A phenylalanine on a β-strand of the target, an ArsC family transcriptional regulator from Pseudomonadota, lay at the heart of the site, where a strand and a helix of a 91-residue minibinder both met it. All structures and binding outcomes described here were predicted, and none rested on a measured affinity.

Target sequence: MITVYGIPNCDTVRKARKWLGANKVDFIFFDMRKDGLTAQIVNAWIKQVPLEVLINKRGPSWRQLPEKQRESLNKSNAANLVLKHPTIIKRPVIDNDGKFIVGFDEARYQQEFL

Starting binder: GKEENASASMTKPRLTPDGRALRAEFTIEVAGVPIDMVAEFYQSPGGTVEQAKRRLREWFRKLKRMVEASGDKDAAEQAVAIDRLIELLAQ

The two are predicted to dock like this:
């Protein structure tokens, strides 16, 4: 079962969903800005994915955070920060039966899903 | 929290206008706060509504397991609400 976590109006998420549909890959889309179940999901990502891969440190949402908060980020506090600021996550996060693929890359997707 | 009184609602699952996905909108109430979610299941042509519902139930069960493993103080109430959604899918 493939689950696509993202924000519907994000360009990389749209590209990923379009690619999956064009290649006849079935998936569930989950809007990660919604509600309290995201804490449990985010912790599953953090267990497998290095924070430097998961967090978009080049984006405005990250750069707007206080420097002390950015410097103190670690695996134990990351989920709480992401829940407050979900736009700091690179999008989409795809769950392919427990294997997480972050972002959109057509060559990577061809290897993972075809 | 109202674990035993947690409520859930879900729209009847319907095809999206382009016929590409089965869409359901659902709400759970946790400690008096409504949580709205939308699930869109995209399947290849020839997939049935019942196959899509079965996969959505599997996805809810996966979410329930993640919630139960989380150690979150609201995990029990969330798990009950997810069970209610699974029951609604059977209707």
């Amino acid at each position: 079962m493939i689950t696509v976590y993202g924000i519907p109006n994000c360009d990389t998420v749209r590209k990923a969903r379009k690619w999956l549909g064009a290649n006849k890959v079935d998936f569930i889309f989950f809007d990660m800005r919604k509600d309290g179940l995201t804490a449990q999901i985010v912790n599953a990502w953090i267990k497998q994915v290095p924070l430097e891969v998961l967090i978009n440190k080049r984006g405005p949402s990250w750069r707007q955070l206080p420097e002390k908060q950015r410097e103190s980020l670690n695996k134990s506090n990351a989920a709480n920060l992401v829940l407050k600021h979900p736009t700091i996550i690179k999008r989409p996060v795809i769950d392919n039966d427990g294997k997480f693929i972050v972002g959109f890359d057509e060559a990577r997707y061809q290897q993972e899903f075809l | 929290g109202k674990e035993e009184n947690a409520s859930a609602s879900m729209t009847k699952p319907r095809l999206t206008p382009d016929g590409r996905a089965l869409r359901a909108e659902f709400t759970i109430e946790v400690a008096g706060v409504p949580i709205d979610m939308v699930a869109e299941f995209y399947q290849s042509p020839g997939g049935t509504v019942e196959q899509a519902k079965r996969r959505l139930r599997e996805w809810f069960r996966k979410l329930k397991r993640m919630v139960e493993a989380s150690g979150d103080k609201d995990a029990a109430e969330q798990a009950v609400a997810i069970d209610r959604l699974i029951e609604l899918l059977a209707q």

The binder's third strand paired with the target strand carrying Phe27 to Phe30, while Trp59, on the binder's first helix, lay against target Thr3, Ile28 and Phe30. Each variant made one change to the reference, meaning the best binder up to that point.

## Variant 1: Tyr42→Val

Binder Tyr42, on the third strand, hydrogen-bonded to target Arg17 and met target Phe27 through both backbone pairing and side-chain packing. With valine, predicted affinity rose sharply, and this variant became the reference. Val42 kept both Phe27 contacts, although the Arg17 bond disappeared, as did a salt bridge from binder Arg55 to target Asp26. Valine's preference for β-strands may have outweighed those losses.

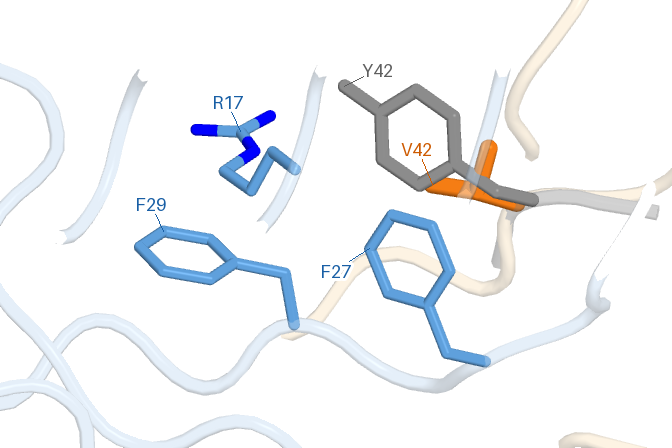
Tyr42→Val is shown with the old side chain in gray, the new one in orange, and target Arg17, Phe27 and Phe29 in blue. Throughout, dashed lines are the polar contacts of just the one model drawn; only those that persist from model to model count as bonds in the text.

## Variant 2: Val42→Arg

Arginine next replaced the valine that rested against target Phe27. The variant ranked far lower, and Val42 was retained. No reliable binding pose emerged, but a long, positive side chain could plausibly have been repelled by nearby target Arg17.

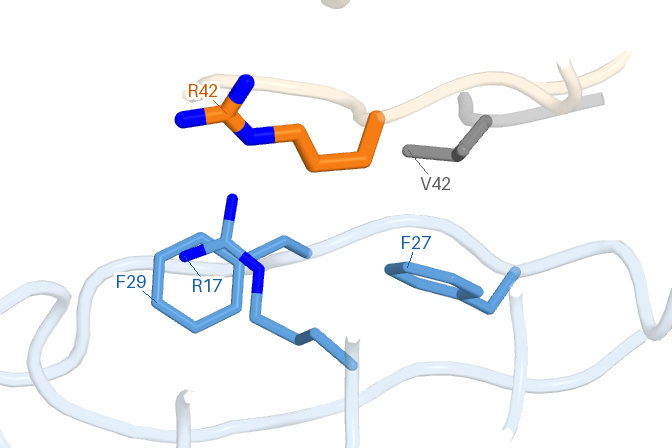
Val42→Arg is shown beside target Arg17, Phe27 and Phe29.

## Variant 3: Glu58→Arg

Glu58, on the binder's first helix, only grazed target Met1. Reversing its charge was predicted to weaken binding greatly, and the change was dropped. Arg58 packed against Met1 and binder Arg55 regained its salt bridge to target Asp26, but binder Phe41 lost its packing on target Asp26 and Phe27. Another positive charge between binder Arg55 and Lys62 may have unsettled this helix face.

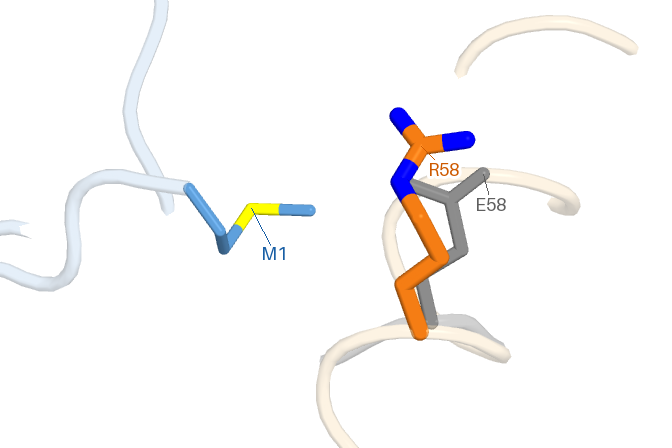
Glu58→Arg is shown next to target Met1.

## Variant 4: Gln43→Ala

Binder Gln43, a loop residue in marginal contact with target Asp26, was shortened to alanine. The ranking hardly moved, so the reference stood. Ala43 remained just as peripheral, while binder Leu56 gained contact with target Ile28. The glutamine side chain apparently contributed little.

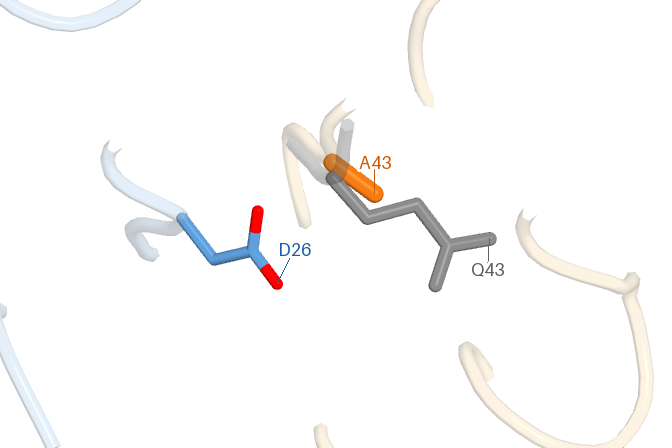
Gln43→Ala is shown near target Asp26.

## Variant 5: Glu40→Tyr

On the binder's third strand, Glu40 formed a salt bridge with target Arg17 and a backbone hydrogen bond with target Phe29. Predicted affinity fell steeply with tyrosine, and the glutamate stayed. The complex could not be modelled with confidence. A likely cause was the exchange of Arg17's charged partner for a bulky, neutral ring.

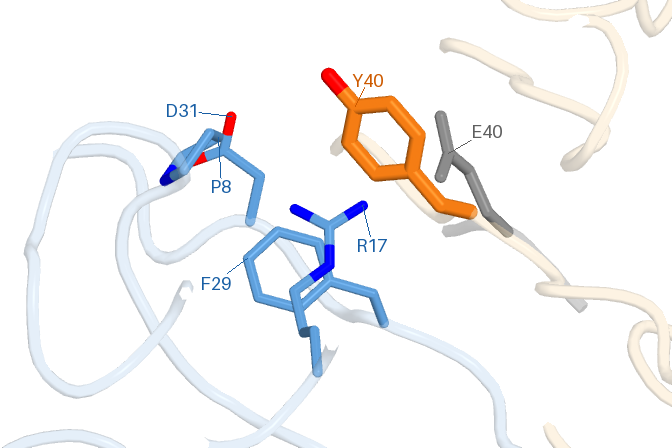
Glu40→Tyr is shown among target Pro8, Arg17, Phe29 and Asp31.

## Variant 6: Phe41→Ala

Binder Phe41, on the same strand, lay across target Asp26, Phe27 and Ile28. When it was cut back to alanine, the modelled interface improved, and the change joined Val42 in the reference. Ala41 only brushed Phe27 and Ile28, but binder Leu56 now packed against Ile28. Binder Trp59 moved its hydrogen bond from target Thr3 to Tyr5, binder Ser44 traded a hydrogen bond for packing at target Lys24, and binder Arg55 left target Met1. Removing the ring may have let the helix settle more comfortably onto the target strand.

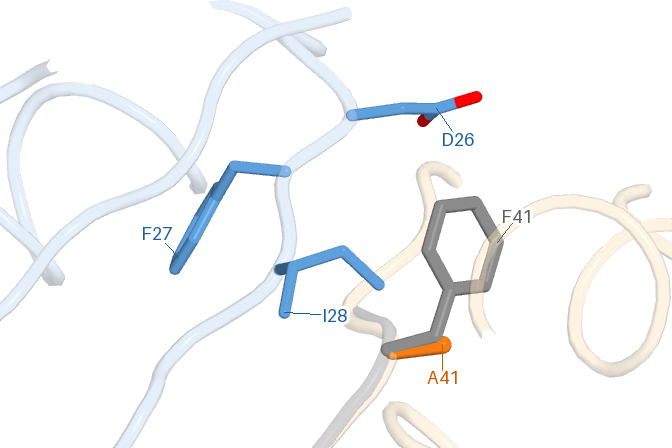
Phe41→Ala is shown against target Asp26, Phe27 and Ile28.

## Variant 7: Glu58→Met

Binder Glu58, which by now packed against target Met1, was changed to methionine. Predicted affinity was essentially unchanged, and the variant was not carried forward. Met58 kept the contact, and binder Val38 gained one with target Lys34. The negative charge at this position therefore seemed dispensable.

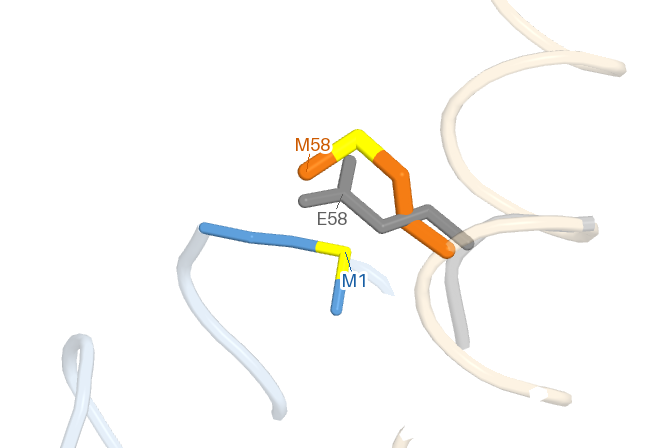
Glu58→Met is shown with target Met1.

## Variant 8: Gln43→Met

Methionine was placed in the binder loop where Gln43 skimmed target Asp26. This variant ranked level with the reference and did not replace it. Met43 made no closer contact. Binder Met37 and Leu63 lost their packing on target Leu37, and binder Trp59 its bond to target Tyr5, apparently at little net cost.

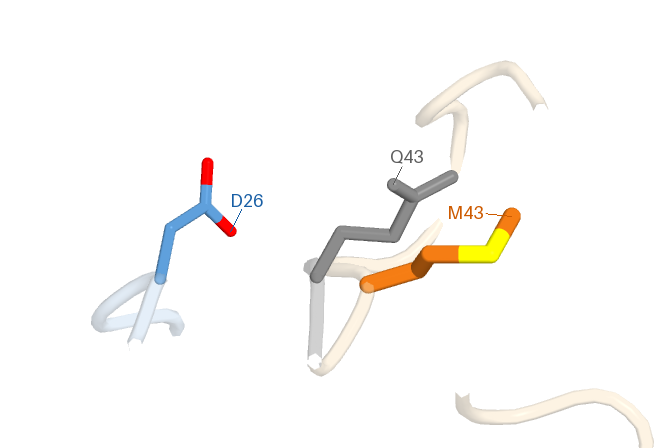
Gln43→Met is shown beside target Asp26.

## Variant 9: Ala39→Trp

Ala39, on the binder's third strand, lightly touched target Ile28, Phe29 and Phe30. With tryptophan the modelled interface deteriorated badly, and the change was discarded. Despite its size, Trp39 merely grazed Phe29, and binder Met37 lost its packing on target Phe30 and Leu37. Gains elsewhere, including a backbone bond from binder Asp36 to target Gly36, did not compensate. The indole was probably too large for the space.

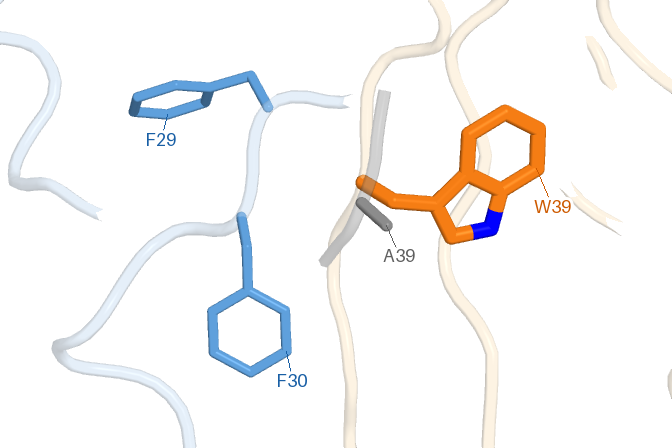
Ala39→Trp is shown near target Phe29 and Phe30.

## Variant 10: Ala39→Tyr

The same alanine, at the fringe of target Ile28 to Phe30, was changed to tyrosine. A large fall in predicted affinity left the reference in place. No dependable pose was obtained, so the cause was uncertain, though a rigid aromatic ring may again have failed to fit.

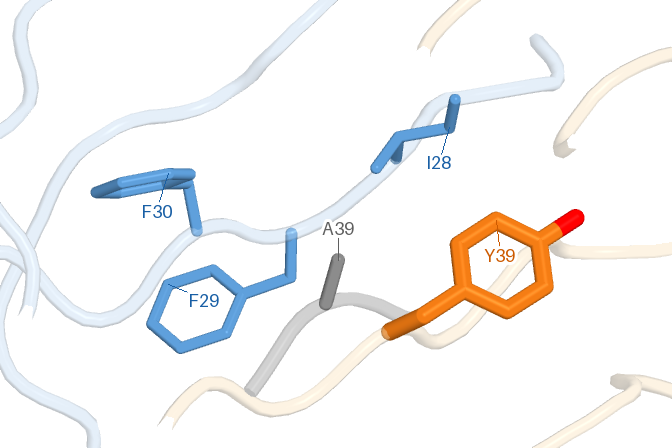
Ala39→Tyr is shown with target Ile28, Phe29 and Phe30.

## Variant 11: Val67→Gln

Val67, on the binder's first helix, leaned on target Gln40. Glutamine was predicted neither to strengthen nor to weaken binding appreciably, and valine remained. Gln67 preserved the contact, suggesting that this spot accepted polar and nonpolar side chains alike. Binder Ser44 regained its bond to the backbone of target Lys24, while contacts with target Leu37 and Tyr5 were lost.

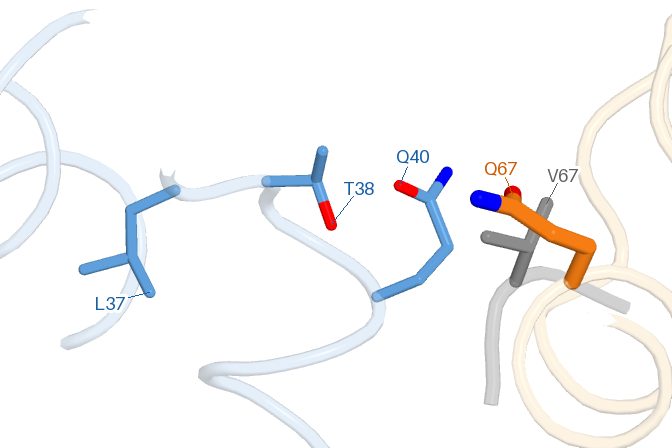
Val67→Gln is shown alongside target Leu37, Thr38 and Gln40.

## Variant 12: Ala39→Leu

Leucine replaced binder Ala39, whose methyl group scarcely reached target Ile28, Phe29 and Phe30. The variant ranked higher and became the reference. Leu39 packed against Phe30, probably because a flexible aliphatic side chain could fill a space that the aromatic rings could not use. Binder Arg23 gained a salt bridge to target Asp31, though close to the like charge of target Arg33, and binder Ile35 reached target Thr38. Some contacts with target Leu37, Lys24 and Tyr5 were given up.

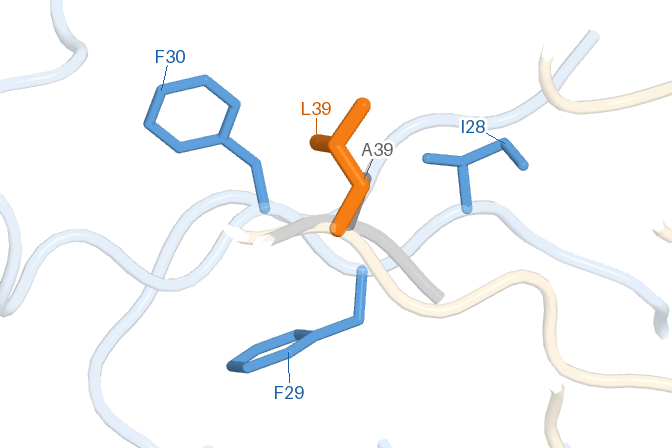
Ala39→Leu is shown facing target Ile28, Phe29 and Phe30.

## Variant 13: Asp36→Pro

Binder Asp36, early in the third strand, shared a backbone hydrogen bond with target Gly36. Proline left the ranking about where it was and was not adopted. Pro36 lacked that bond and only skirted target Asp35 and Gly36. Binder Arg23 lost both its attractive and its repulsive neighbour, while new packing, including binder Met66 on target Ala44, may have offset the losses.

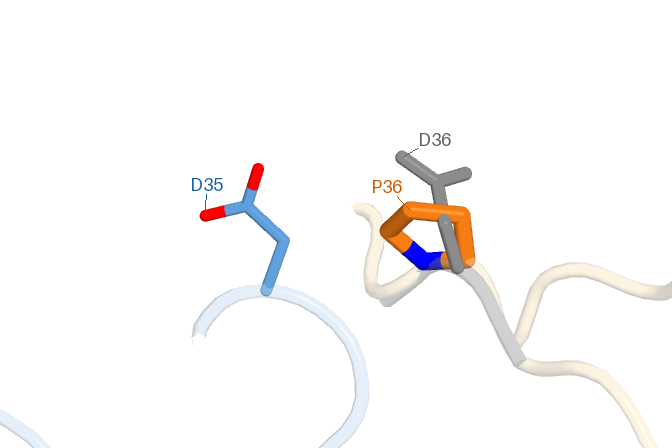
Asp36→Pro is shown next to target Asp35.

## Variant 14: Met66→Gln

Met66, on the binder's first helix, covered target Gln40 and Ile41. Predicted affinity held steady with glutamine, and the reference was kept. Gln66 made only glancing contact with target Gln40 and Ala44, which suggested that the methionine's packing was not essential.

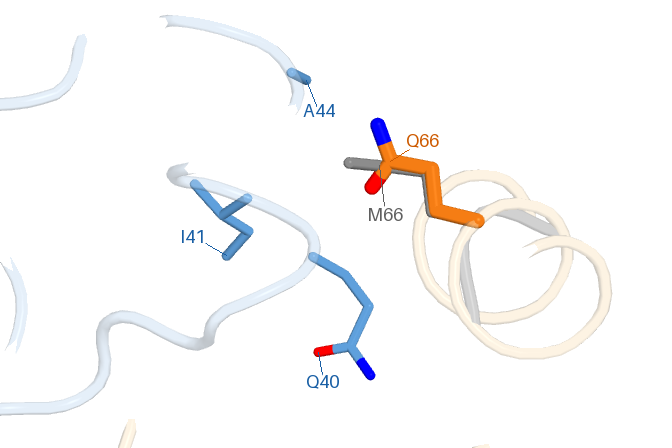
Met66→Gln is shown opposite target Gln40, Ile41 and Ala44.

## Variant 15: Gln78→Thr

From the binder's second helix, Gln78 hydrogen-bonded to target Gln40. The threonine variant ranked much the same and was set aside. Thr78 made no lasting contact with the target, and binder Ile35 slipped off target Thr38. The lost hydrogen bond was probably worth little, since water can satisfy such amides about as well.

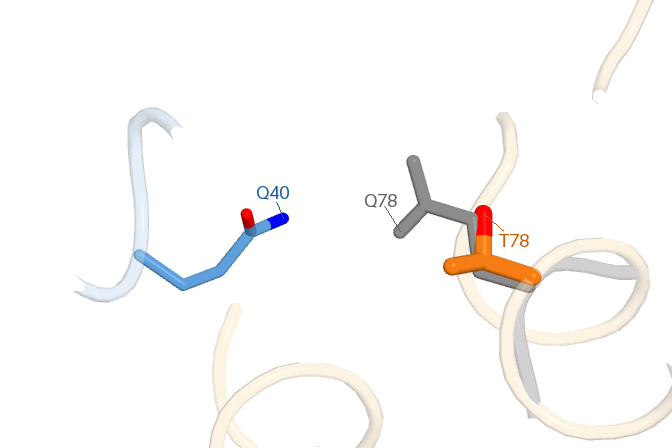
Gln78→Thr is shown near target Gln40.

## Variant 16: Glu58→Ile

Binder Glu58, still resting against target Met1, was changed to isoleucine. The modelled interface neither improved nor deteriorated noticeably, and glutamate was retained. Ile58 also packed on Met1, and binder Arg23 no longer sat close to target Arg33. With two neutral replacements tolerated, arginine's earlier penalty more likely came from its positive charge, although it was tested in an earlier reference.

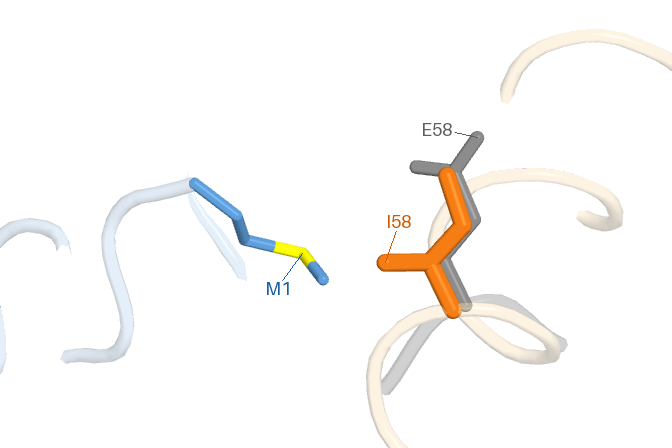
Glu58→Ile is shown beside target Met1.

## What the predictions favored

The best design was variant 12, which combined Ala39→Leu, Phe41→Ala and Tyr42→Val and ranked far higher than the starting binder.

Final binder: GKEENASASMTKPRLTPDGRALRAEFTIEVAGVPIDMVLEAVQSPGGTVEQAKRRLREWFRKLKRMVEASGDKDAAEQAVAIDRLIELLAQ

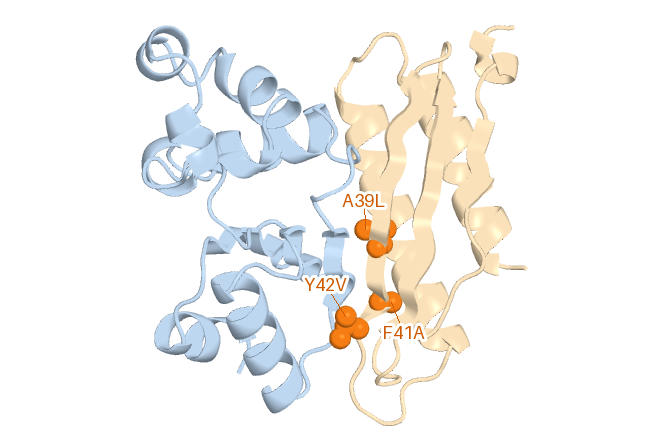
The final complex is shown with the target in pale blue, the binder in pale orange, and the side chains that differ from the start as orange spheres.

In the confidently modelled final complex, binder Asp36, Val38, Glu40 and Val42 made backbone hydrogen bonds to target Gly36, Asp31, Phe29 and Phe27, respectively. Binder Leu56, Trp59 and Leu63 together covered target Ile28, Phe30 and Ile41, and binder Lys62 paired with target Asp95, although none of these helix positions was varied.

Along the binder's pairing strand, the predictions favored a medium aliphatic side chain at 39 against target Phe30, glutamate at 40 opposite target Arg17, a small residue at 41, and a compact β-branched one at 42 against target Phe27. Binder positions 36, 43, 66, 67 and 78 tolerated the replacements tried, without gain. The predictions disfavored aromatic rings at binder positions 39 through 42 and arginine at 42 or 58.